A histidine stood beside an arginine on one helix of the target, a plasmid stabilization protein from Hyphomicrobiales, in a site that mixed charged and nonpolar side chains. An 88-residue minibinder faced this surface with its strands. All structures and binding effects described here were computed, and none was measured.

Target sequence: MRAVVFTHHARSDLRRIMRFIARRSRSKALAETFIAAALARCHRMAVRATEVGRPRPDLGPGYRSLPFGRYLIIHCYEPDRLVIVRILSAYLNADPNAIRAADDDPDDA

Starting binder sequence: MSPVERMRELGATLIIVIVRDRETGRYTVKLAVYNAEGLVIEQITATEEELRELLREAAALASEVRVRRLTDDERVVTFTPKTPEEAQ

A model of the two together, with the target as the first chain:
Amino acid sequence: MRAVVFTHHARSDLRRIMRFIARRSRSKALAETFIAAALARCHRMAVRATEVGRPRPDLGPGYRSLPFGRYLIIHCYEPDRLVIVRILSAYLNADPNAIRAADDDPDDA
Amino acid sequence: MSPVERMRELGATLIIVIVRDRETGRYTVKLAVYNAEGLVIEQITATEEELRELLREAAALASEVRVRRLTDDERVVTFTPKTPEEAQ
Repeated sequence: MRAVVFTHHARSDLRRIMRFIARRSRSKALAETFIAAALARCHRMAVRATEVGRPRPDLGPGYRSLPFGRYLIIHCYEPDRLVIVRILSAYLNADPNAIRAADDDPDDA
Repeated sequence: MSPVERMRELGATLIIVIVRDRETGRYTVKLAVYNAEGLVIEQITATEEELRELLREAAALASEVRVRRLTDDERVVTFTPKTPEEAQ
């Protein structure tokens, strides 16, 4: 089973989305439900026998996107881990270069 | 540093997603330690006994514990940290 790894940018994306949900809904519980659902979805992606999500050759080899509510989980499968690269709004994520630059970010462990 | 130690040191919310693996009988435990300054995500595999110990330790540090089922095999436990007033 692959381990799930979130890049620093993906964790920042999650925090930003949680803050947005909490402010808009006025509910900490709804934001907390979002992060729990995201973690559960990433787990299910990692345990499947096949790689899931739409291939994204425009972002580079190995990149995939998977819908998750209003968001896209941008991810890449490696032999021993699933790397969550970004979690972006499906309606507002338009710049493949920004996604590629994030993949080059050395803050990834 | 353990996720519970992070909760204590940071005064952070701990969100635990517990996934039962019916094939192995073990639990995958996904942990998010969250506050205004950051988000730490960890994953461990646990026996039932290890899971109970983790939950007990986190509950001892919390002002509120909420449990919610996502699916038949997935549960979420949220540990809200004590407020500054509760900590005094």

The first round changed L to F at position 39, which was expected to reduce affinity sharply. On the binder's third strand, the leucine had rested against target R11, L14 and R15. With phenylalanine, no reliable binding arrangement emerged, perhaps because the rigid ring suited that space poorly.

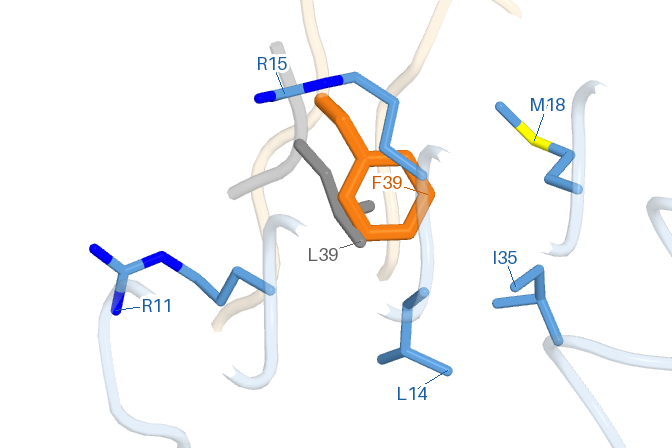
L to F at binder position 39 beside target R11, L14, R15, M18 and I35, with the old side chain gray, the new one orange and the target blue. The close-ups each come from a single predicted structure, whose polar contacts are dashed; only those that persist from model to model count as bonds in the text.

Replacing V with Y at position 17, on the first strand, was predicted to improve binding. Valine had touched target A36, L39 and A40. Tyrosine gave up A36 but reached H43, while binder I15 gained contact with target I35. The longer aromatic side chain probably helped by spanning the nonpolar patch and the histidine. This design became the baseline.

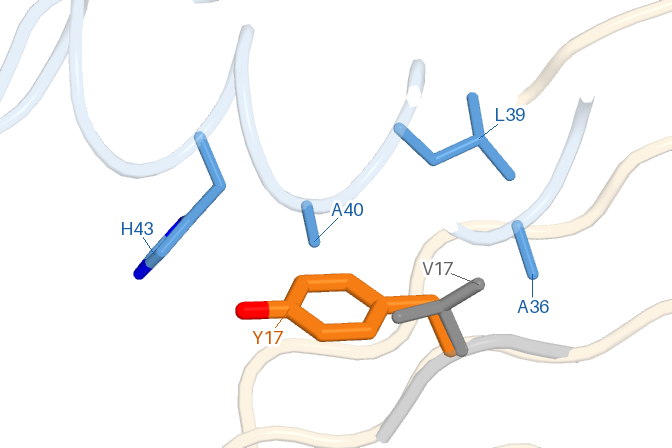
V to Y at binder position 17, with target A36, L39, A40 and H43.

Tried again on the new baseline, L to F at position 39 gave a poorer predicted binder. The ring kept leucine's partners and added target M18 and I35, but binder N35 lost its backbone hydrogen bond to target R15. The extra bulk may have displaced the nearby loop, and leucine stayed.

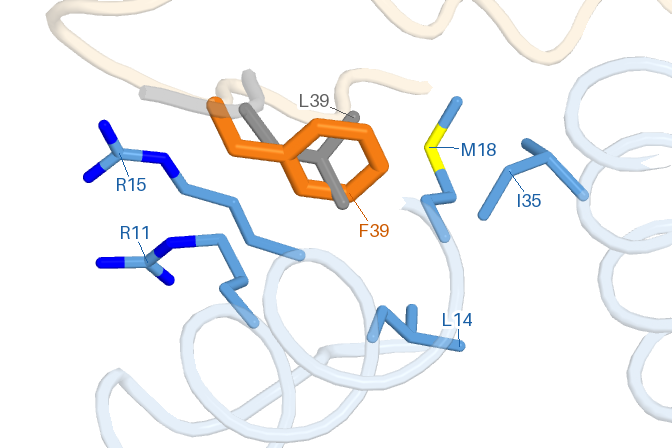
L to F at binder position 39, with target R11, L14, R15, M18 and I35.

A to E at position 32, on the second strand, was computed to be strongly unfavorable. Alanine had only grazed target I35 and L39, and the variant had no dependable pose. A carboxylate facing these nonpolar residues would probably lose water without finding a partner.

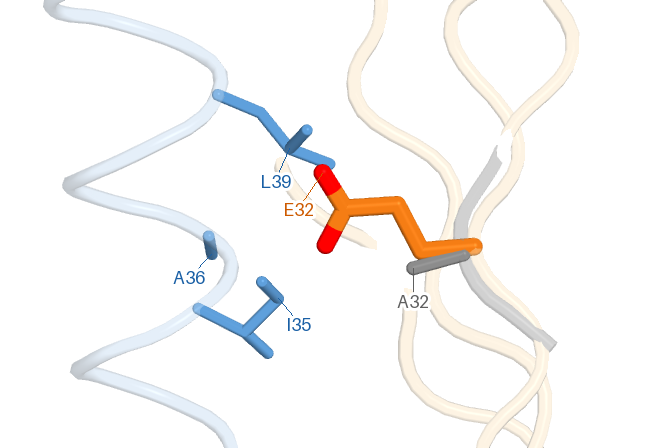
A to E at binder position 32, laid onto the earlier pose, with target I35, A36 and L39.

In a binder loop, A to V at position 36 left predicted affinity about the same. Alanine's backbone hydrogen bond to target R15 disappeared, as did that of binder N35, and valine only brushed target R19. Those bonds seemed dispensable here, but with nothing gained, alanine was retained.

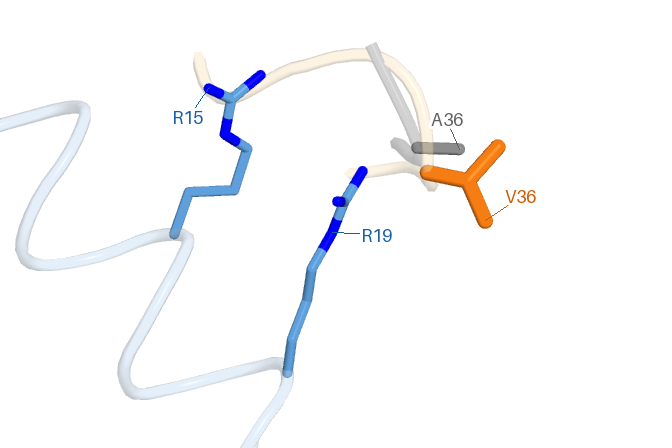
A to V at binder position 36, with target R15 and R19.

The next round changed E to A at position 74 and was predicted to destabilize the complex greatly. Glutamate on the fifth strand had formed a salt bridge with target R44, whereas alanine made no lasting contact. The charge pair apparently anchored this end of the interface.

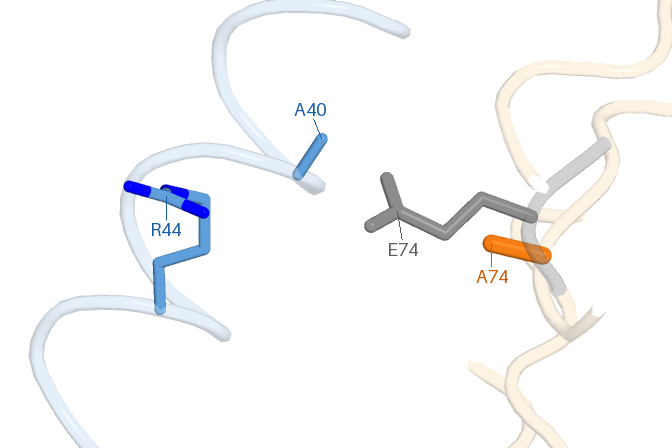
E to A at binder position 74, with target A40 and R44.

A to V at position 32 was computed to be roughly neutral. Valine settled against target I35 and L39, and binder Y34 and R66 gained polar contacts with target E32. However, binder I15 lost target I35, and binder K30 lost target L39 and H43. Gains and losses may have cancelled, and the baseline kept alanine.

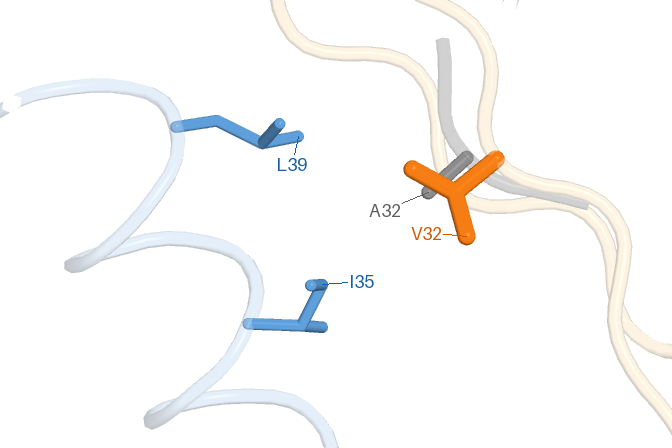
A to V at binder position 32, with target I35 and L39.

G to E at loop position 38 was expected to enhance affinity. Both residues only skimmed target R15, so no direct salt bridge explained the gain. Binder Y34, however, now leaned on target E32 and formed a hydrogen bond with it. Replacing flexible glycine may have steadied the loop, and the glutamate was carried forward.

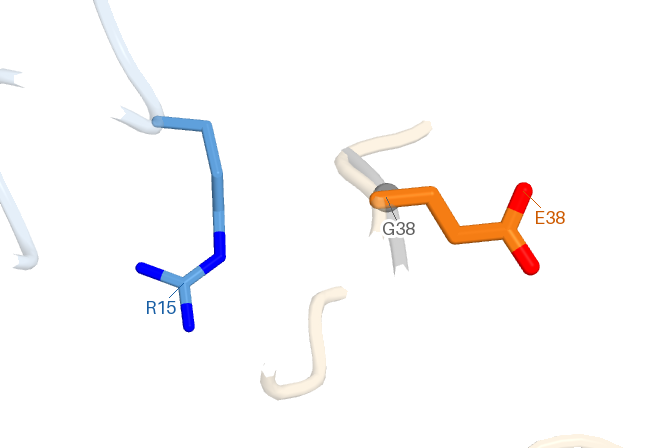
G to E at binder position 38, with target R15.

N to Q at position 35, in the same loop, made a far poorer predicted binder. The backbone hydrogen bond to target R15 vanished, and glutamine found no steady partner. Binder Y34 also lost target E32, and binder A36 lost a backbone hydrogen bond to target R19. The shorter asparagine probably supported the shape of the whole loop.

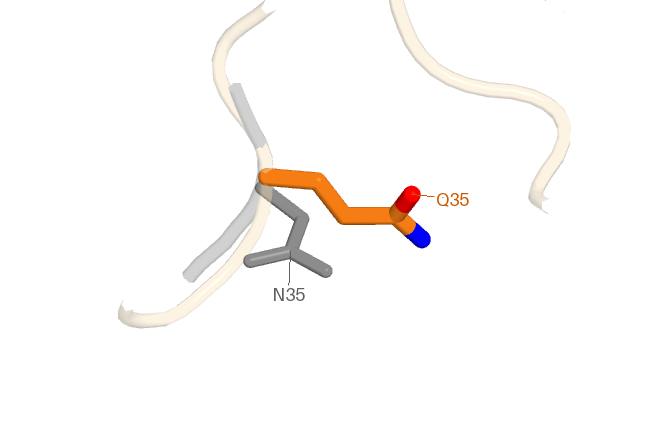
N to Q at binder position 35, with no target residue close enough to be drawn.

On the third strand, Q to K at position 43 was predicted to impair binding severely. Glutamine had lightly touched target A3 and V4, and lysine grazed only A3. Binder I15 gained target A36, but binder K30 lost target L39 and H43, and binder A36 lost its bond to target R19. Added positive charge may have suited this arginine-rich target poorly, although the local contacts did not explain so large an effect.

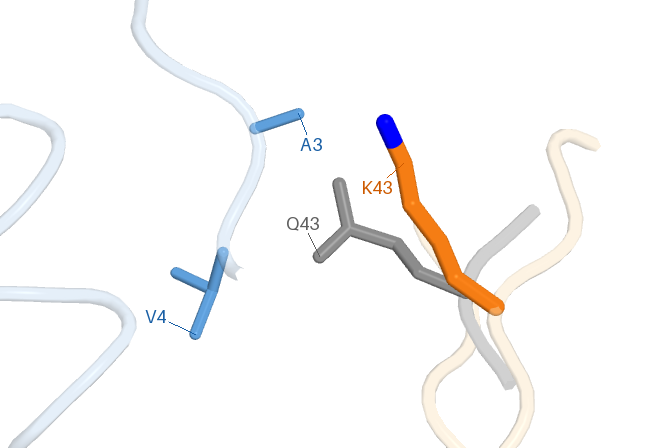
Q to K at binder position 43, with target A3 and V4.

L to K at position 39 was expected to reduce affinity greatly. Leucine had lain against target L14 and R15, while the lysine variant could not be docked with confidence. Its charge, between a nonpolar residue and an arginine, was a likely cause. Together with the phenylalanine rounds, this suggested a need for a compact, uncharged side chain.

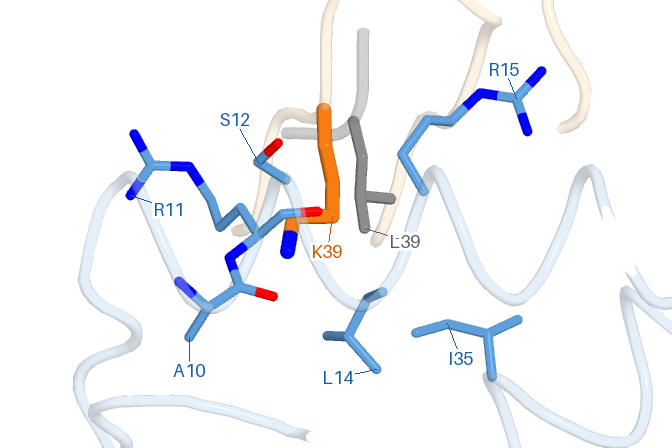
L to K at binder position 39, laid onto the earlier pose, with target A10, R11, S12, L14, R15 and I35.

I to L at position 15, on the first strand, was predicted to stabilize the complex. Leucine kept isoleucine's contact with target E32 and added target A36. Binder R68 gained a hydrogen bond to target T33, though binder Y34 stopped leaning on E32. Moving the side chain's branch outward apparently fitted the helix better, and leucine joined the baseline.

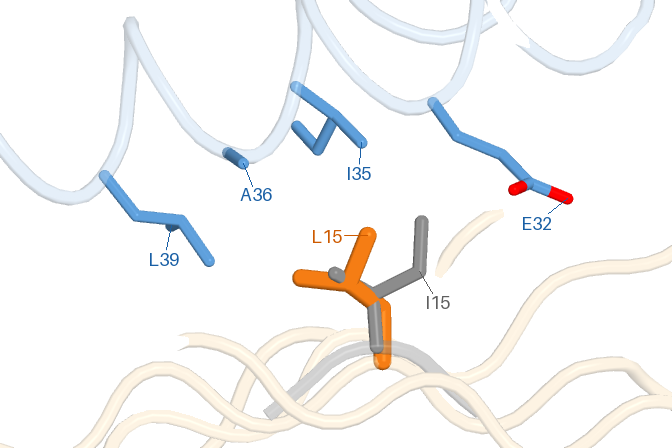
I to L at binder position 15, with target E32, I35, A36 and L39.

Further along that strand, V to L at position 19 was computed to be unfavorable. Both side chains met target H43, so the contacts offered no explanation. Valine's greater preference for strands may have mattered, and it was kept.

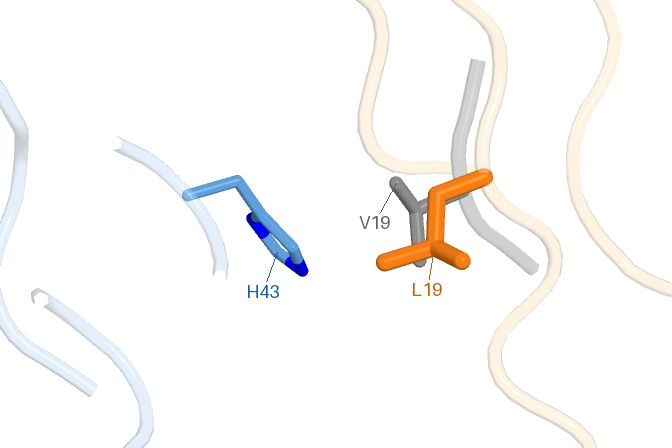
V to L at binder position 19, with target H43.

Predicted binding hardly changed with R to V at position 66, on the fourth strand. The salt bridge to target E32 was lost and valine made no regular contact, while binder L15 picked up target I35. This charge pair seemed to matter less than the one at target R44. Arginine remained in the baseline.

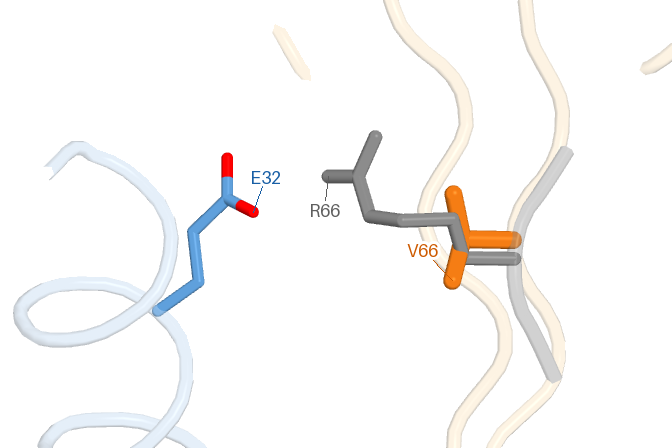
R to V at binder position 66, with target E32.

Y to V at position 34 was predicted to impair binding markedly. Tyrosine on the second strand had covered target R15 and M18, but valine reached only M18, and binder N35 lost its backbone bond to R15. The broad ring probably gave the arginine a surface that valine could not supply.

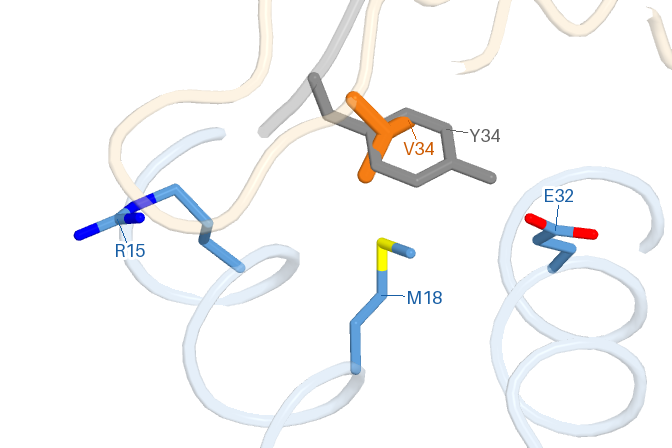
Y to V at binder position 34, with target R15, M18 and E32.

E to M at position 38 was expected to leave affinity essentially unchanged. Methionine, like glutamate, made only glancing contact with target R15, although binder Y34 lost R15 and binder R68 lost its bond to target T33. The earlier gain here therefore seemed not to require negative charge. Glutamate stayed.

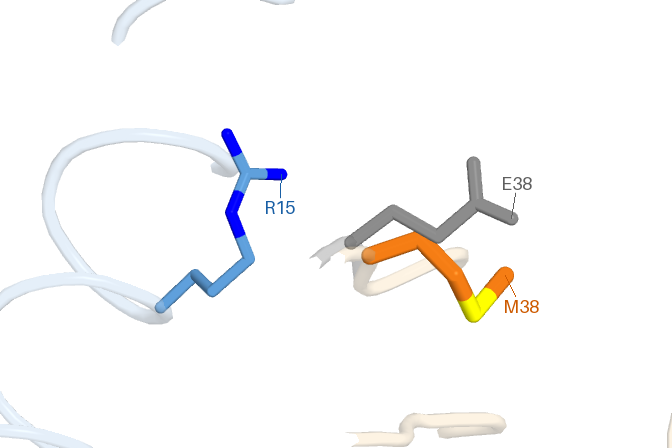
E to M at binder position 38, with target R15.

The best design carried three replacements: V to Y at position 17, G to E at position 38 and I to L at position 15. It was a far better predicted binder than the start, with a confidently modelled interface.

Final binder sequence: MSPVERMRELGATLLIYIVRDRETGRYTVKLAVYNAEELVIEQITATEEELRELLREAAALASEVRVRRLTDDERVVTFTPKTPEEAQ

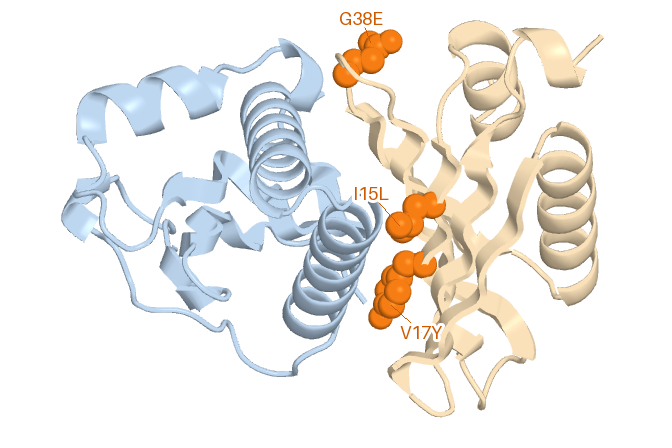
The whole final complex, with the target pale blue, the binder pale orange and the side chains that differ from the start as orange spheres.

For this target, the predictions favored tyrosine at binder position 17 across target L39, A40 and H43, with valine alongside at 19 and leucine at 15 against target E32 and A36. Around target R15, they favored tyrosine at binder position 34, asparagine at 35 and leucine at 39, with glutamate or methionine tolerated at 38. Glutamate at binder position 74 supplied the preferred partner for target R44, whereas the salt bridge to target E32 appeared optional.

On the binder, the predictions argued against phenylalanine or lysine at 39, glutamate at 32, lysine at 43, lengthening the side chain at 19 or 35, and shrinking the one at 34 or 74.